# Reading a nanobody's interface with a PadR family regulator

A glutamate sits on a loop between helices, its negative charge within reach of a binder. It belongs to our target, a PadR family transcriptional regulator from Mycoplasmatota. All structures and binding effects discussed here are computed predictions, not measurements.

Target sequence: MISSDVIRGHIDTIILNLLTDKDMYGYELVSVIKEKSNSLFNIKEATLYSVLQRLETKELIVSYFGEKSHGRKRRYYKITPLGRAYLKEMIEEWKILKNIMHHMLGVQKDE

Starting nanobody: DVQLQASGGGSVQAGGSLRLSCVASQNLDSFFNIGWYRQVPGSQRERVALILRRIIDIAGSVEGRFTISRDNAKNSIYLQMNNLKPEDSAVYYCRALRNTSYWGQGTQVTVSS

This is the structural model for those sequences.
Amino acid sequence: MISSDVIRGHIDTIILNLLTDKDMYGYELVSVIKEKSNSLFNIKEATLYSVLQRLETKELIVSYFGEKSHGRKRRYYKITPLGRAYLKEMIEEWKILKNIMHHMLGVQKDE
Amino acid sequence: DVQLQASGGGSVQAGGSLRLSCVASQNLDSFFNIGWYRQVPGSQRERVALILRRIIDIAGSVEGRFTISRDNAKNSIYLQMNNLKPEDSAVYYCRALRNTSYWGQGTQVTVSS
């Protein structure tokens, strides 16, 4: 289990990266995050929708209603070209942070 | 409070150039992004150019003709518009984003053939 404080700084990046694979609706994202984290990170729906609203305000994602209308329309989220550029920068910053943490904490053992 | 003051609009013949300026009342680094949008009557505002960190995003319709730049010392961004076309005629707005959008009052650009 990971502290929510630690992962809170990276939620935007995680969601953007998931949306590079395909467009998803809100609770699909909840399920995928739980599955891919081996249940170590279970984002609450209210938190997820707050993050999605923030990402849309930043123009990193857009939303649309799906064409399936079997009594229900789902709001899908799609990463924008700006969102993809931002994600690339965030991944590079994460790599730098990872190296800093390994060095400063002495956890990098190659032998 | 955030105030944005846009200027530099005007009338120009097709093929001409204009440079728009936007002065912010606060340091540009305080914003998540800042850029230029334009609106033709009866249409939604569309993004023209944006600065986000080191990312410069230029709309495809003006790529190669418009450039965006910033001067942090003057809290200003600029839109250099070259090879202007009649379809570039619009009201141009600067916009800065923090927790919410802050918009300038707009400056009219009119390009005649």

Numbering runs sequentially along each chain, without an antibody scheme. That glutamate is the target's Glu59, met by the binder's Tyr37, Arg47 and Arg95. The binder's CDR2 loop lies against a target helix bearing Leu82, Ala85, Tyr86, Glu89, Met90 and Glu93. Every substitution is in the binder, and each round is compared with the parent sequence, the best design so far.

## Round 1: p.Leu28Ile

Is predicted binding stronger or weaker with p.Leu28Ile?

Result: Neither; about equal. Both side chains lack a lasting target contact at this CDR1 position. Elsewhere, binder Arg47 gains packing against target Glu59 and binder Arg54 pairs with target Glu89, without evident benefit. Leu28 stays.

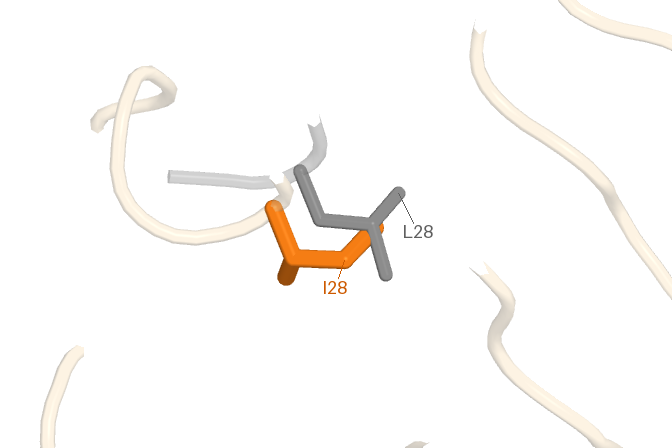
The p.Leu28Ile site, with no target residue near enough to draw; close-ups show old side chains in gray, new ones in orange and target residues in blue. In every panel, a dashed line is a polar contact in that particular model; the discussion ignores those that don't recur across predictions.

## Round 2: p.Asn33Thr

Can you tell whether p.Asn33Thr affects binding?

Result: It seems to: predicted binding improves. Asn33 in CDR1 grazes target Lys58, whereas threonine makes no persistent contact. The Arg54 salt bridge to target Glu89 appears, but it does so in round 1 too, so contacts leave the gain unexplained. Thr33 joins the parent sequence.

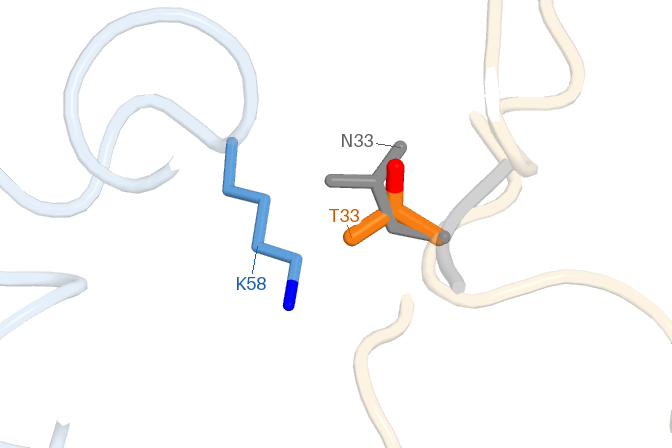
The p.Asn33Thr site beside target Lys58.

## Round 3: p.Leu50Phe

Does p.Leu50Phe make this a better binder?

Result: No, a far worse one, by prediction. Leu50 in CDR2 rests against target Leu82. Phenylalanine only brushes Leu82 and Glu59, and binder Arg47 loses its salt bridge to Glu59. The rigid ring may fit poorly and disturb the neighboring charge pair. Leu50 stays.

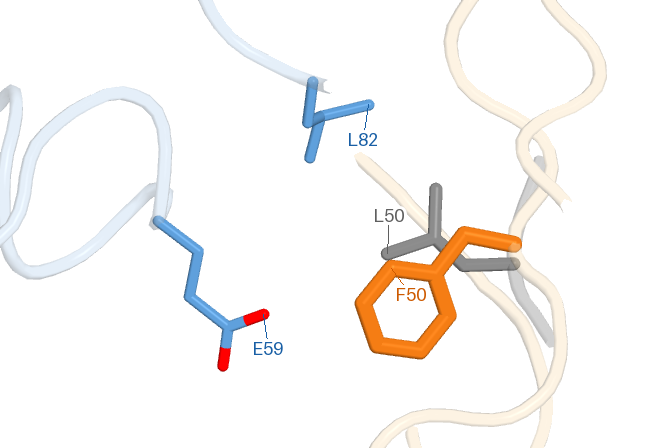
The p.Leu50Phe site with target Glu59 and Leu82.

## Round 4: p.Arg54Val

What happens to binding when the nanobody carries p.Arg54Val?

Result: It probably deteriorates sharply. Arg54 in CDR2 lies against target Glu89 and forms a salt bridge with it. Valine has neither the reach nor the charge for that, and the variant cannot be placed reliably on the target. Arg54 stays.

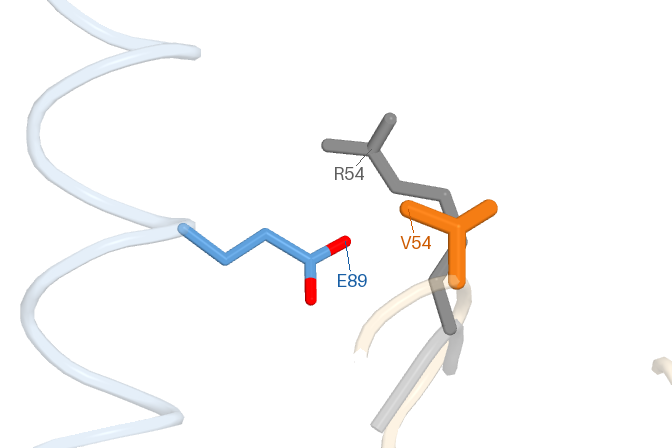
The p.Arg54Val site with target Glu89.

## Round 5: p.Leu97Val

Which word suits the p.Leu97Val variant's predicted binding: stronger or weaker?

Result: Neither; it is about level. Leu97 in CDR3 leans on target Thr57 and Lys58; the shorter valine keeps only Lys58. Meanwhile, binder Tyr37 gains packing against target Glu59, and binder Arg95 hydrogen-bonds to the Thr57 backbone, perhaps offsetting the loss. The parent sequence is unchanged.

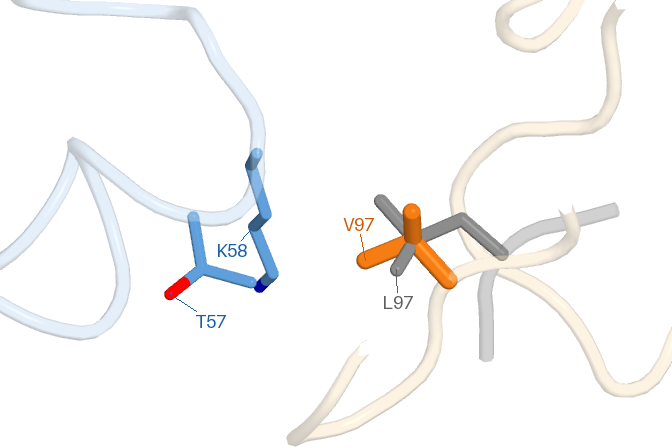
The p.Leu97Val site with target Thr57 and Lys58.

## Round 6: p.Arg54His and p.Thr100Gly

Do p.Arg54His and p.Thr100Gly together affect binding?

Result: They seem to: predicted binding weakens. Histidine, shorter and mostly neutral, scarcely reaches target Glu89, and the salt bridge goes. Position 100 in CDR3 has no stable contact before or after. Losing arginine is the likelier cause, though the pair cannot prove it. Neither substitution is kept.

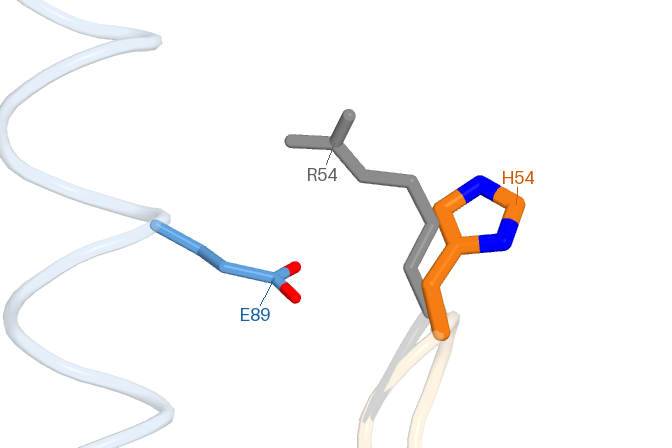
The p.Arg54His site with target Glu89.

## Round 7: p.Phe32Tyr and p.Arg53Lys

Do p.Phe32Tyr and p.Arg53Lys make a better binder?

Result: No, the prediction is much worse, with no trustworthy bound arrangement. In the parent sequence, Phe32 in CDR1 sits against target Lys58 and Tyr86. Arg53 in CDR2 lies along target Tyr86 and Met90 while bridging to Glu89 and Glu93. Tyrosine adds a hydroxyl that needs accommodating, and lysine lacks arginine's broad, forked tip. Either could be responsible, and both are dropped.

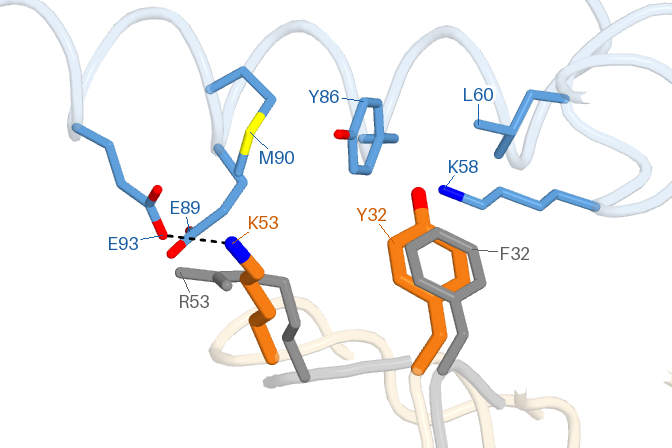
The p.Phe32Tyr and p.Arg53Lys sites with target Lys58, Leu60, Tyr86, Glu89, Met90 and Glu93.

## Round 8: p.Arg95Ile

What becomes of binding with p.Arg95Ile?

Result: It probably falls steeply. Arg95 in CDR3 forms a salt bridge with target Glu59, which a hydrophobic isoleucine cannot replace. No dependable complex emerges, suggesting that this charge pair helps anchor the nanobody. Arg95 stays.

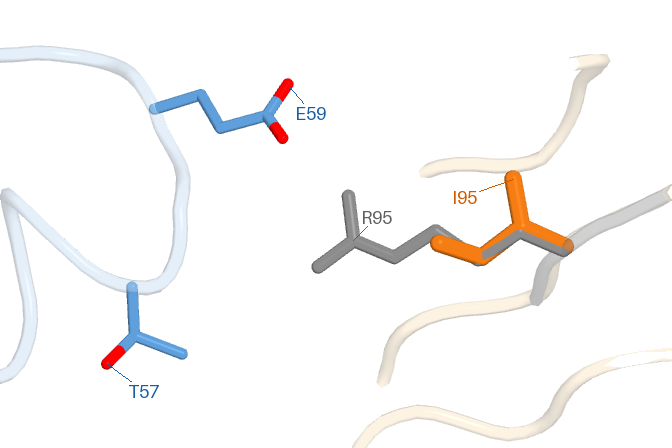
The p.Arg95Ile variant laid onto the parent sequence's pose, with target Thr57 and Glu59.

## Round 9: p.Arg54Phe

Stronger or weaker: how is the p.Arg54Phe variant expected to bind?

Result: Much weaker, and its position on the target is uncertain. Phenylalanine offers bulk but no charge to pair with target Glu89, so size alone seems unable to stand in for arginine. Arg54 stays.

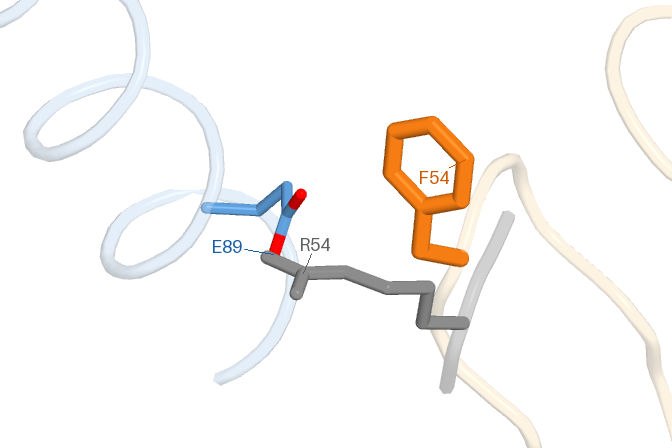
The p.Arg54Phe site with target Glu89.

## Round 10: p.Leu97Val and p.Thr100Gly

Does combining p.Leu97Val with p.Thr100Gly affect predicted binding?

Result: It doesn't appear to. Valine again keeps target Lys58 and releases Thr57, which Gly100 now grazes. The Tyr37 and Arg95 contacts of round 5 return, while Arg54 loses its salt bridge. Glycine's tolerance here points to histidine as the problem in round 6. Neither substitution is kept.

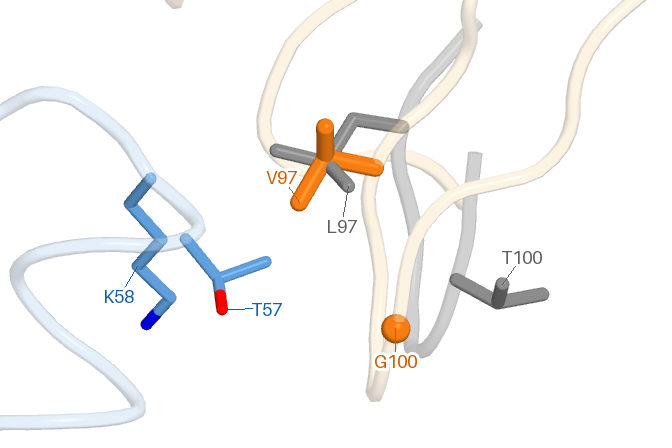
The p.Leu97Val and p.Thr100Gly sites with target Thr57 and Lys58.

## Round 11: p.Leu52Ile

Is the nanobody a better binder with p.Leu52Ile?

Result: No, it is predicted to be far worse. Leu52 in CDR2 nestles against target Leu82 and Tyr86; with isoleucine, no convincing complex is found. The two are equal in size, but isoleucine branches nearer the backbone, so shape probably matters here. Leu52 stays.

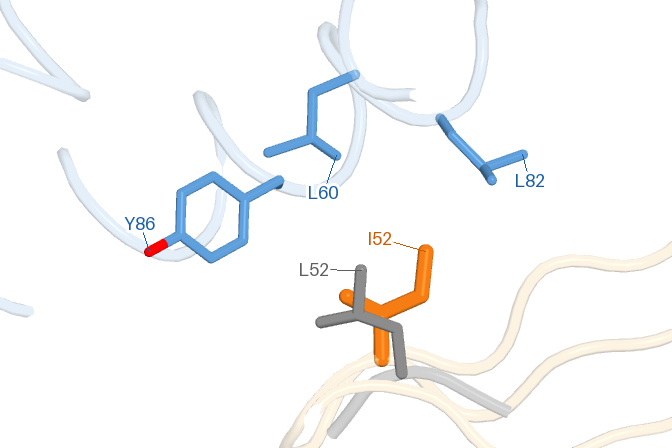
The p.Leu52Ile site with target Leu60, Leu82 and Tyr86.

## Round 12: p.Thr33Ser

What does p.Thr33Ser do to binding?

Result: Binding probably improves. Neither residue holds a target contact. Binder Tyr37 gains packing against target Glu59, and Arg95 bonds to the Thr57 backbone, although the same gains bring no net benefit in rounds 5 and 10. A smaller side chain may help indirectly, by letting its neighbors settle. Ser33 joins the parent sequence.

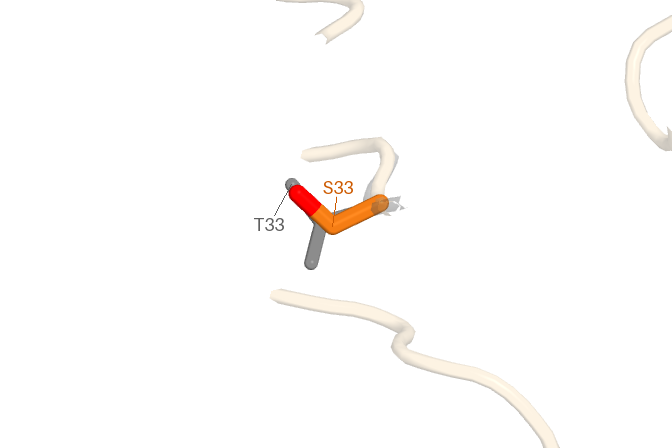
The p.Thr33Ser site, with no target residue near enough to draw.

## Round 13: p.Leu97Val and p.Ser101Glu

With p.Leu97Val and p.Ser101Glu, is predicted binding stronger or weaker?

Result: Stronger. Leucine's packing against target Thr57 and Lys58 becomes a light touch with valine. In CDR3, Glu101 skims Thr57, where serine has no regular contact, but forms no salt bridge. These faint contacts do not explain the gain, and this round cannot divide the credit. Both join the parent sequence.

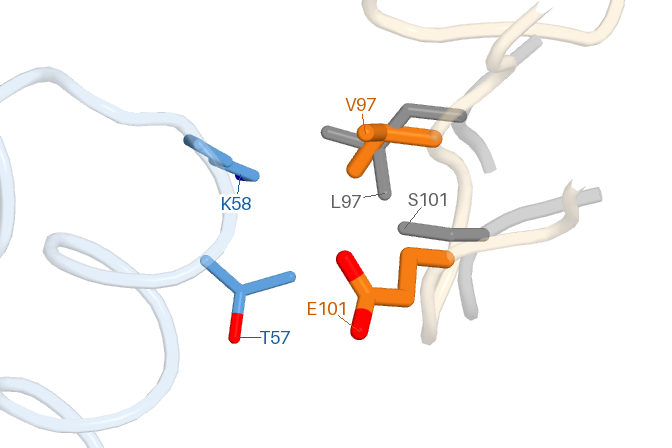
The p.Leu97Val and p.Ser101Glu sites with target Thr57 and Lys58.

## Round 14: p.Leu50Thr and p.Leu52Trp

Would you say p.Leu50Thr and p.Leu52Trp affect binding?

Result: They seem to: predicted binding weakens greatly. Thr50 gives up target Leu82 and just reaches Glu59. Trp52 keeps Leu82 and Tyr86 and spreads onto Ala85 and Glu89. Binder Arg54 regains its salt bridge, but Arg47 loses packing against Glu59, and Arg53 against Tyr86 and Met90. The large ring may displace its neighbors, or threonine may leave a gap. Both leucines stay.

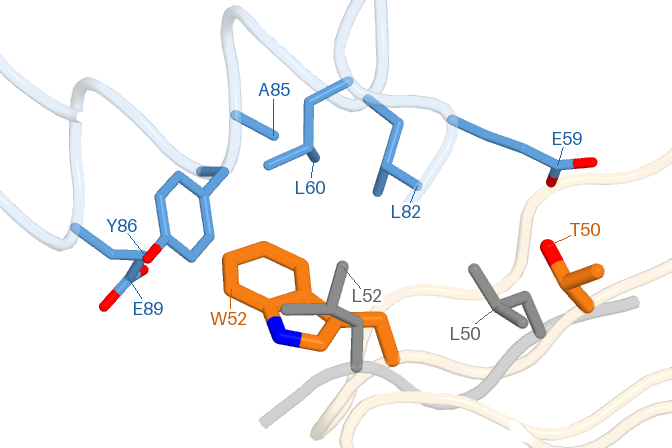
The p.Leu50Thr and p.Leu52Trp sites with target Glu59, Leu60, Leu82, Ala85, Tyr86 and Glu89.

## Round 15: p.Val97Leu

Does returning to leucine with p.Val97Leu make a better binder?

Result: No, a worse one, as modelled. Leucine restores fuller contact with target Thr57 and Lys58, but binder Phe32 loses the contact it now has with target Leu60. Valine thus appears to help alongside Ser33 and Glu101, despite being neutral earlier, perhaps by letting Phe32 seat better. Val97 stays.

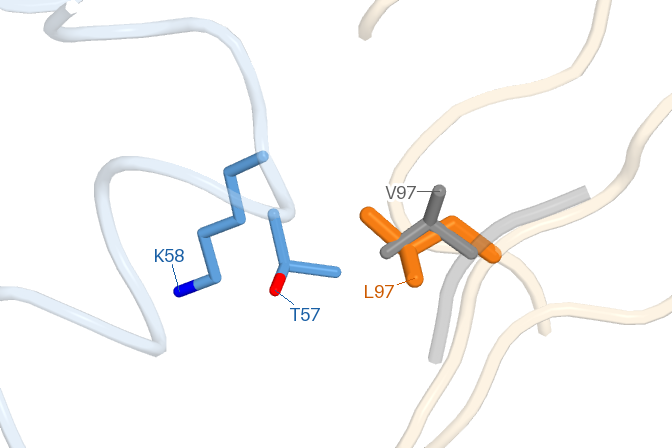
The p.Val97Leu site with target Thr57 and Lys58.

## Round 16: p.Phe32Leu

How does binding respond to p.Phe32Leu?

Result: It probably deteriorates. Phe32 spans target Lys58, Leu60 and Tyr86, whereas leucine holds only Lys58. Arg54's salt bridge reappears, yet the broad ring seems to matter more. Phe32 stays.

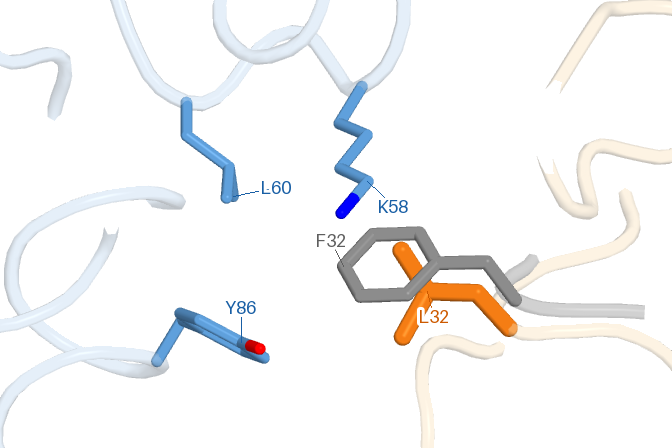
The p.Phe32Leu site with target Lys58, Leu60 and Tyr86.

## What does this target want from a binder?

The best design comes from round 13, carrying p.Asn33Ser, p.Leu97Val and p.Ser101Glu relative to the start. It is predicted to bind far better than the starting nanobody, with a confidently modelled interface.

Final sequence: DVQLQASGGGSVQAGGSLRLSCVASQNLDSFFSIGWYRQVPGSQRERVALILRRIIDIAGSVEGRFTISRDNAKNSIYLQMNNLKPEDSAVYYCRAVRNTEYWGQGTQVTVSS

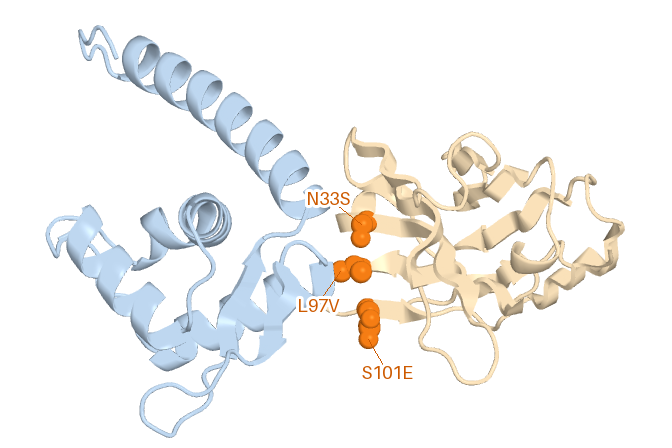
The final complex, with the target pale blue, the binder pale orange and side chains differing from the start as orange spheres.

The predictions favor positive charge facing the target's glutamates. Binder Arg47 and Arg95 pair with Glu59, supported by Tyr37's hydrogen bond, while Arg53 pairs with Glu89 and Glu93. Arginine is also preferred at 54, although its salt bridge comes and goes and is absent from the final model.

Between these charges, the predictions favor closely fitted hydrophobic side chains: Phe32 against target Lys58, Leu60 and Tyr86, Leu50 against Leu82, and Leu52 against Leu82 and Tyr86. Binder Ile55, never varied, covers Ala85, Tyr86 and Glu89. At the margins, they favor a small serine at 33, and valine at 97 in the company of Glu101.

They argue against uncharged replacements at 54 or 95, reshaping the leucines at 50 and 52, and trading Phe32's ring for leucine. Even conservative substitutions can be costly here, and a side chain that touches more of the target need not improve predicted binding.